Scientist: The target is the bacterial CRISPR-associated endoribonuclease Cas2: MRVLLFFDLPMETPKERYFYNRFRRSLLKEGFIMQQKSVYTKLALNSSSVNLIKSRIKKDLPPNGLVQVLVVTERQFSSVDTFIGEVHYSNLDSTDRLIIL

The starting design is a 93-residue minibinder: SKEELVERLAKEIRERFREVERAAREALRVKGKASERMINPYRFAQLLYSIFMNSARDFLNGLGEAEELVELNRNILELFEQVAEHFYEMARQ

The predicted pose of the binder on its target:
Amino acid sequence: MRVLLFFDLPMETPKERYFYNRFRRSLLKEGFIMQQKSVYTKLALNSSSVNLIKSRIKKDLPPNGLVQVLVVTERQFSSVDTFIGEVHYSNLDSTDRLIIL
Amino acid sequence: SKEELVERLAKEIRERFREVERAAREALRVKGKASERMINPYRFAQLLYSIFMNSARDFLNGLGEAEELVELNRNILELFEQVAEHFYEMARQ
Repeated sequence: MRVLLFFDLPMETPKERYFYNRFRRSLLKEGFIMQQKSVYTKLALNSSSVNLIKSRIKKDLPPNGLVQVLVVTERQFSSVDTFIGEVHYSNLDSTDRLIIL
Repeated sequence: SKEELVERLAKEIRERFREVERAAREALRVKGKASERMINPYRFAQLLYSIFMNSARDFLNGLGEAEELVELNRNILELFEQVAEHFYEMARQ
């Protein structure tokens, strides 16, 4: 099983940056790896491990922002296929493309 | 059929992403530029859509259950809805 964690946290004030950095550091200490900006993943061997991971995340939640968790199987998470067929989203595209076959 | 189910679910994800995209454009319009706070909607959608397509491929090949695919789809739609609301809330600030 794989635990996916997505977040979008405020960083405009010193207080917000403190909570952002604290949360990010807690994820890294818990063995999460950065999959991409604001997306962290951790391998979980079973449902008990998933519940423990969720409990630890809840202990260090920031006061504001969005934090989302999705649990998937390893087969569902297996390497993402990249397909040719790009669409440009100029105002929202920081360098990324959605590729669909 | 299996193919009809996969097509229907994939269409739901793409349609919900258009709402995420609209919400992100509204937030960008009001804020004037992307901030460190904004999740990149295209990378977010690409990752989740790829996870769905991996699961859909397994289902079509008899390696996964329909209910598992439907539940994954529902979870992805909920995540997209929450992200869209998040962007609309940013636009109101």

Where do they meet?

Colleague: The binder's second and third helices lie against target strands bearing F6, D8, L66, Q68 and L70, and a helical stretch bearing R75, Q76 and V80. The site mixes hydrophobic side chains with polar ones. Every structure and binding outcome here is computed rather than measured.

Scientist: The starting design is our incumbent. The first round tries Y49M in the binder's second helix, where the tyrosine rests against target I100. What happens?

Colleague: Predicted binding is about the same, so Y49 stays. Methionine only grazes target L101, the pose shifts, and binder N54 picks up contact with target S79. The aromatic ring seems dispensable in this pose.

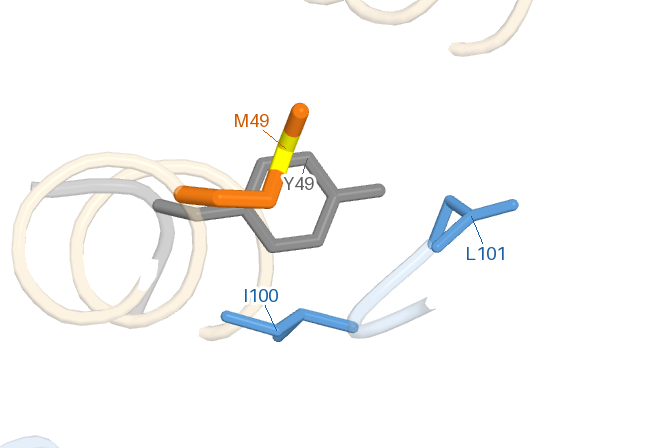
Y49M beside target I100 and L101, with the old side chain gray, the new one orange and target residues blue. Each close-up shows one of several predicted models, with close polar atoms joined by dashes; the description keeps to bonds found in a majority of the models.

Scientist: What about L79H in the third helix? The leucine lies against target Q68 and L70, and its backbone hydrogen-bonds to Q68.

Colleague: That is a poorer predicted binder, with no reliable placement on the target. A polar ring may be a poor substitute for leucine beside the hydrophobic L70.

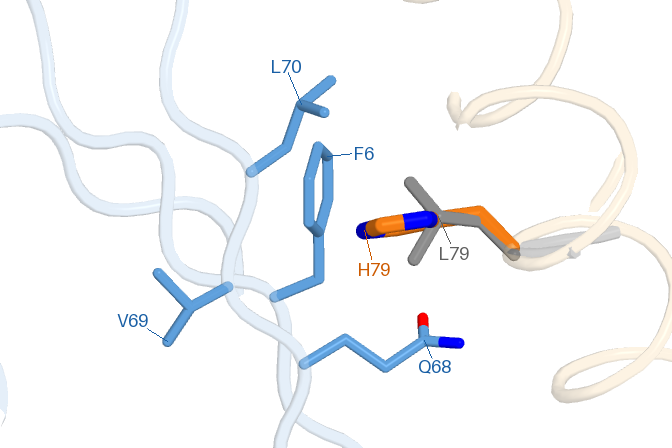
L79H laid onto the earlier pose, with target F6, Q68, V69 and L70.

Scientist: Back in the second helix, binder I51 leans on target Q76. How does I51H fare?

Colleague: Computed binding goes down, and the pose becomes uncertain. Although glutamine is polar, this spot may need isoleucine's particular shape and nonpolar surface.

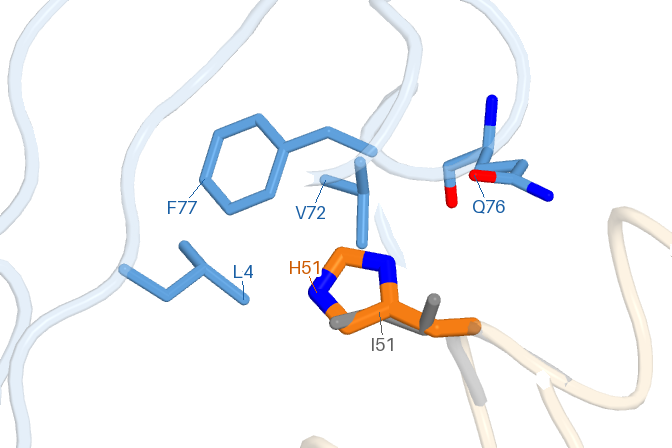
I51H laid onto the earlier pose, with target L4, V72, Q76 and F77.

Scientist: Binder R37, in the same helix, only brushes target D8 and L9. And R37L?

Colleague: It is predicted to bind worse and has no dependable pose. Such light contacts explain little, but losing a positive charge near the acidic D8 could matter.

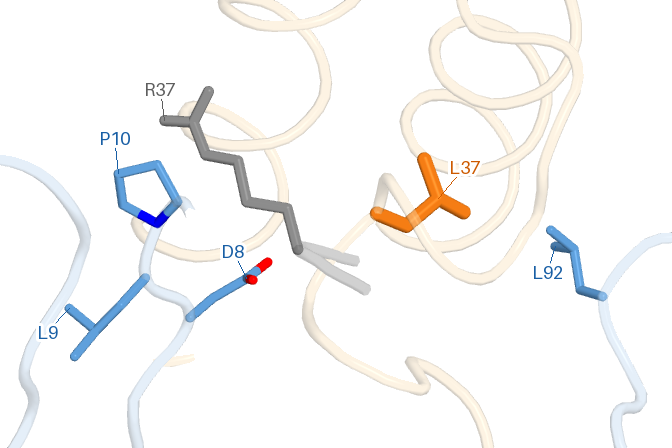
R37L laid onto the earlier pose, with target D8, L9, P10 and L92.

Scientist: The next replacement is S50W, also in the second helix, where the serine sits against target V80.

Colleague: Predicted binding is weaker, and the complex is no longer modelled with confidence. Tryptophan offers much more hydrophobic surface, but there may be no room for it where a serine fits.

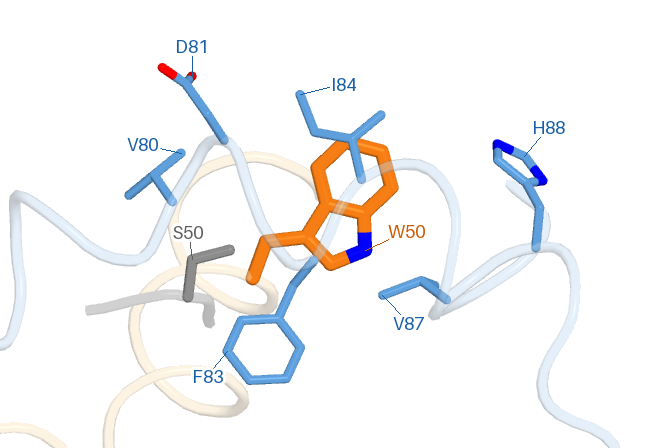
S50W with target V80, D81, F83, I84, V87 and H88.

Scientist: Roughly a turn away, binder L47 contacts target F6 and V80. What does L47Y do?

Colleague: It makes a poorer predicted binder, without a trustworthy pose. Both partners are hydrophobic, so tyrosine's longer, rigid ring and polar hydroxyl probably suit them less well than leucine.

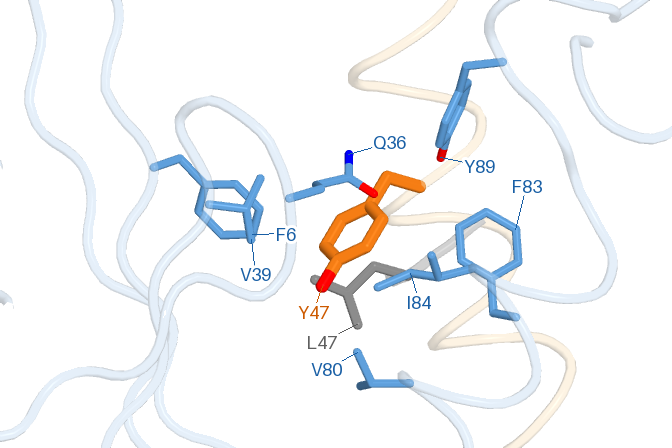
L47Y among target residues including F6, V39, V80 and F83.

Scientist: Now V30A, in the binder's first helix. The valine makes no lasting contact with the target.

Colleague: Computed binding goes up, and this becomes the incumbent. Alanine has no steady target contact either, so the contacts don't explain the gain. It favors helices more than valine does and might help the binder's own fold.

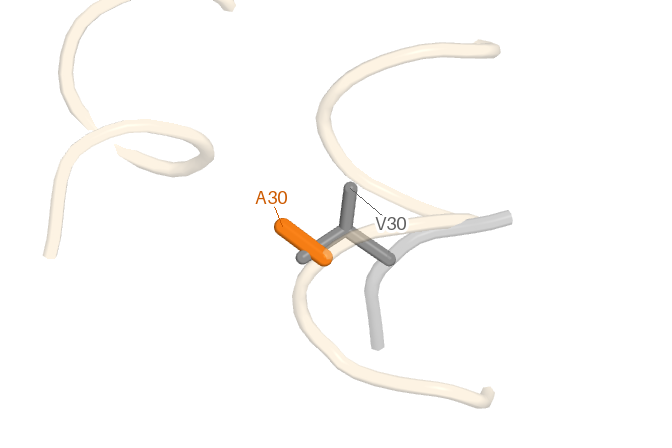
V30A, with no target residue near enough to be drawn.

Scientist: With A30 in place, what about H86Y in the third helix? The histidine hydrogen-bonds to target D8 and rests against both D8 and L66.

Colleague: The variant is predicted to bind worse, and its placement is doubtful. Tyrosine can also donate a hydrogen bond, but its hydroxyl lies farther out, so it may not reproduce histidine's geometry with D8.

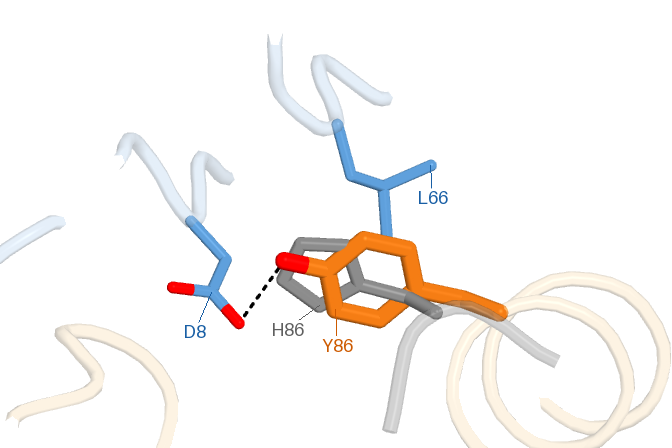
H86Y with target D8 and L66.

Scientist: This round combines I51L and L79A. In the incumbent, binder I51 now contacts target V80, while L79 retains its backbone bond to Q68 and its packing against Q68 and L70.

Colleague: Predicted binding is far weaker, with no convincing pose. Alanine removes much of the side chain that covers L70, and leucine changes the branching beside V80. Either could hurt, and the pair doesn't separate them.

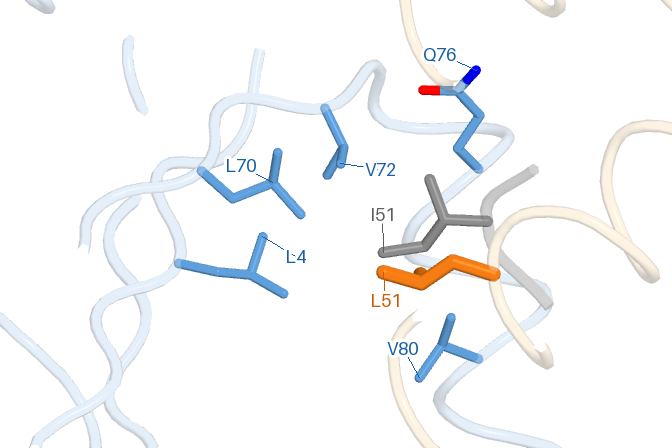
I51L with target L4, L70, V72, Q76 and V80.

Scientist: Then I51R alone, again replacing the isoleucine that touches target V80?

Colleague: It is a much poorer predicted binder, and no pose is secure. A long, charged side chain is probably ill suited to that hydrophobic neighbor. Together with the histidine result, this suggests a preference for a compact nonpolar residue.

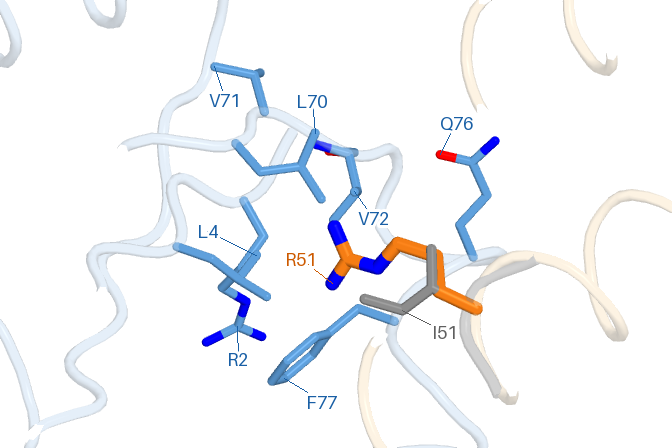
I51R laid onto the earlier pose, with target residues including L4, L70, V72 and Q76.

Scientist: Next come E36D and S55P together, both in the second helix. Binder E36 skims target M11 and K37, and S55 hydrogen-bonds to target Q76.

Colleague: Computed binding goes down sharply, and the binder has no reliable placement. Proline removes the serine hydroxyl and tends to disrupt helices, while aspartate shortens the reach toward K37. Proline is a plausible cause, but neither replacement is tested alone.

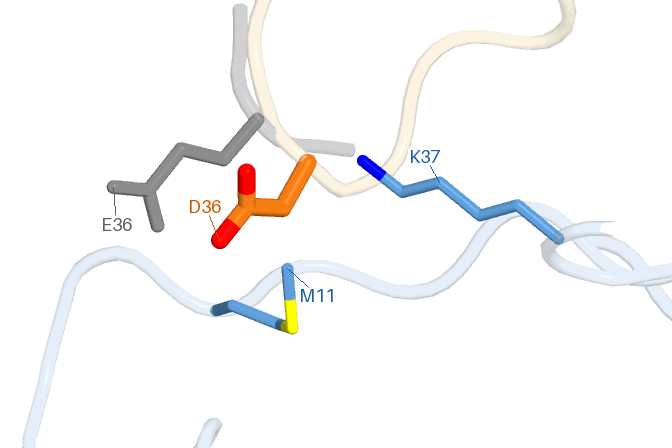
E36D laid onto the earlier pose, with target M11 and K37.

Scientist: How about E4A with L63K? Binder E4, in the first helix, has no steady target contact. L63, in a loop, makes only glancing contact with target R75 in the incumbent.

Colleague: The pair is predicted to bind better, and both carry forward. A4 still makes no steady contact, while the backbone of K63 hydrogen-bonds to R75. That bond needs no lysine, since the starting leucine makes it too. The cause is unclear, and neither replacement can take the credit alone.

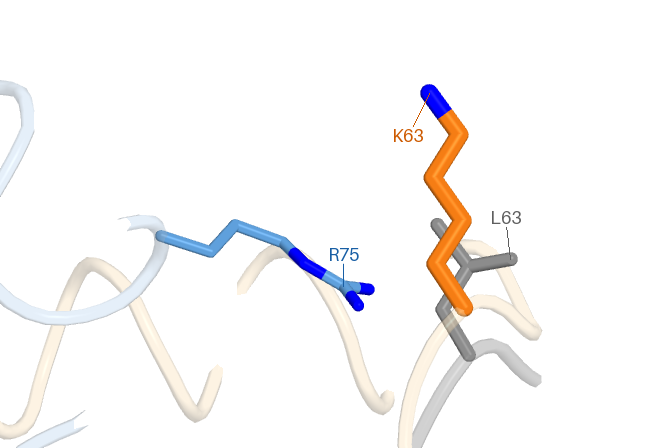
L63K with target R75.

Scientist: Now P41A in the second helix. The proline touches target L92 in the starting design but has no consistent contact in the incumbent.

Colleague: Predicted binding is much stronger, making this the incumbent. A41 settles against target F6 and the pose shifts. Binder E36 forms a salt bridge with target K37, and binder R37 lies against target D8 and forms another. Meanwhile, binder I39 loses its backbone bond and packing with D8, and binder R43 leaves target Y89. Restoring a backbone NH may let the helix adopt a better shape, so the benefit probably extends beyond alanine's own contact.

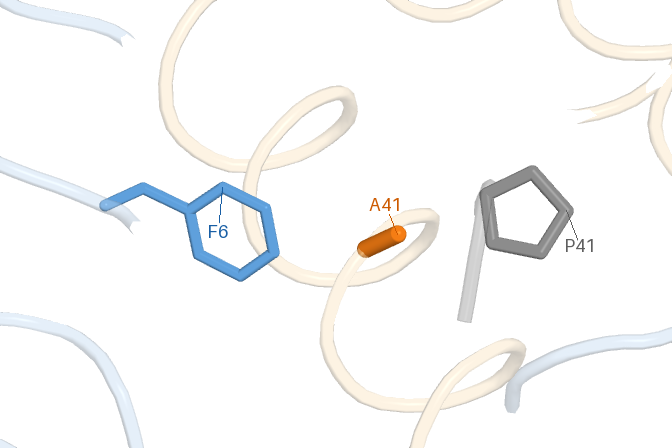
P41A with target F6, the old binder laid onto the new pose.

Scientist: What does L79H do in this new setting? The leucine still lies against target Q68 and L70, with its backbone bond to Q68.

Colleague: It is predicted to bind far worse. Histidine keeps those contacts, touches target V69, and adds hydrogen bonds to Q68 and the V69 backbone. Binder E68 also gains a backbone bond with target Q76. However, binder D58, L72 and V83 lose their packing against target R75, L70 and L66, respectively. The extra hydrogen bonds apparently don't repay the cost of burying a polar group and disturbing the surrounding fit.

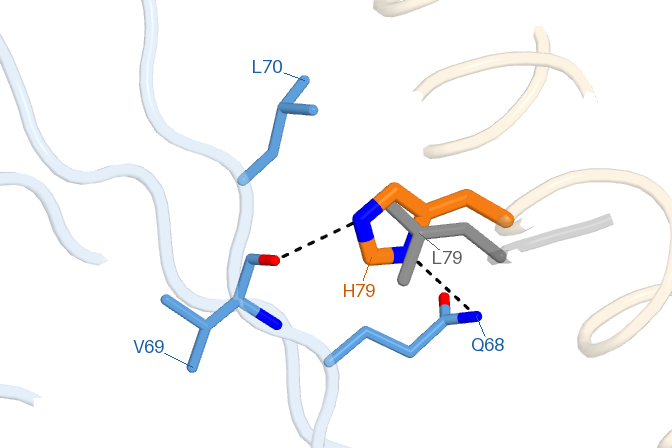
L79H with target Q68, V69 and L70.

Scientist: Farther along the third helix, binder V83 rests on target L66. What follows from V83T?

Colleague: Computed binding is essentially unchanged, so valine stays. Threonine hydrogen-bonds to target Q68 in place of the L66 contact, and binder R37 gains contact with target P10. The exchange seems roughly even.

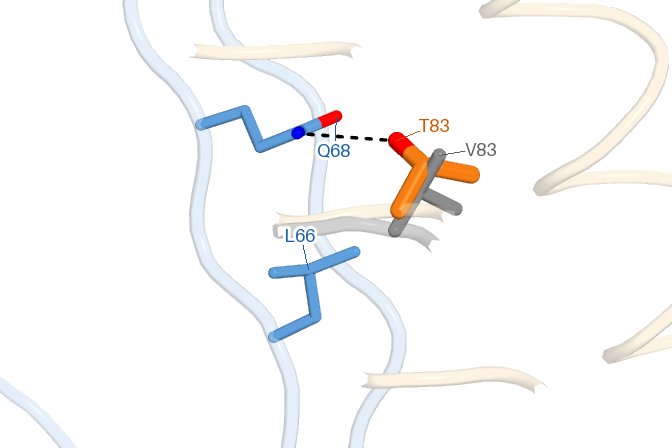
V83T with target L66 and Q68.

Scientist: And V83I, putting a larger hydrophobic residue in place of the valine on target L66?

Colleague: Predicted binding again holds about level, and the incumbent stands. Isoleucine lies against target Q68 instead. This position seems to tolerate modest changes in size or polarity, at least among beta-branched residues.

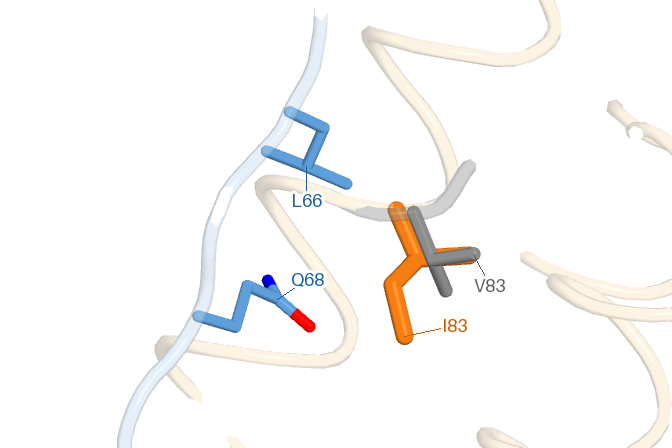
V83I with target L66 and Q68.

Scientist: What about L79Q, replacing the leucine that covers target Q68 and L70 and bonds to Q68 through its backbone?

Colleague: That is a far poorer predicted binder. Glutamine keeps the backbone bond and packing with Q68 and hydrogen-bonds to the target's V69 backbone, but gives up L70. Binder F44 gains contact with Q68, while V83 loses L66. As with histidine, new polar bonding seems a poor trade for leucine's nonpolar fit.

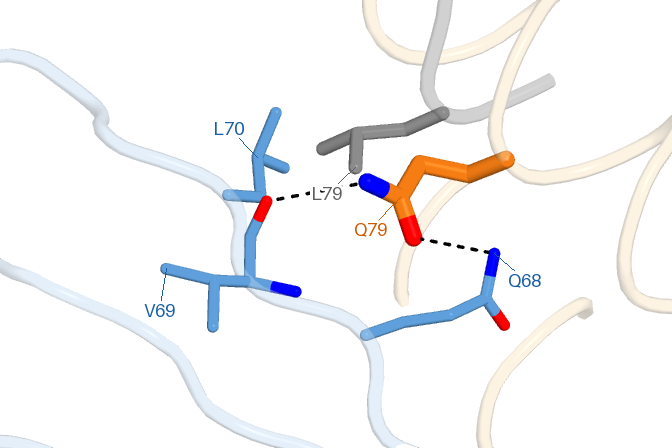
L79Q with target Q68, V69 and L70.

Scientist: Which design comes out best overall?

Colleague: The one carrying E4A, V30A, P41A and L63K. It is predicted to bind far better than the start, and its interface is modelled with confidence.

Its sequence is: SKEALVERLAKEIRERFREVERAAREALRAKGKASERMINAYRFAQLLYSIFMNSARDFLNGKGEAEELVELNRNILELFEQVAEHFYEMARQ

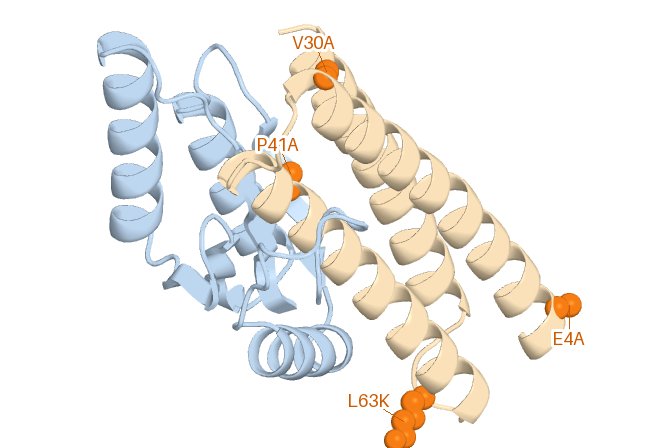
The final complex, with the target pale blue, the binder pale orange and side chains that differ from the start as orange spheres.

Scientist: So what does this target want from a binder?

Colleague: The predictions favor well-fitted hydrophobic side chains: binder L47 against target V80 and F83, I51 against V80, and L79 against Q68 and L70. Target F6 is met by F44 and by a small, helix-friendly alanine at binder position 41. Position 50, now beside target F83, does better as serine than as tryptophan, while positions 49 and 83 look more forgiving.

Around that core, the favored design has complementary polar groups. Binder R37 and H86 engage target D8, binder E36 pairs with target K37, binder E68 pairs with target R75, and binder Q82 hydrogen-bonds to target Q68, though not all of these are tested individually.

The predictions argue against proline at 41 and possibly 55, larger rings at 47, 50 and 86, and leucine in place of the charge at 37. They also disfavor polar or charged replacements at 51 and 79, even when, as at 79, these add hydrogen bonds.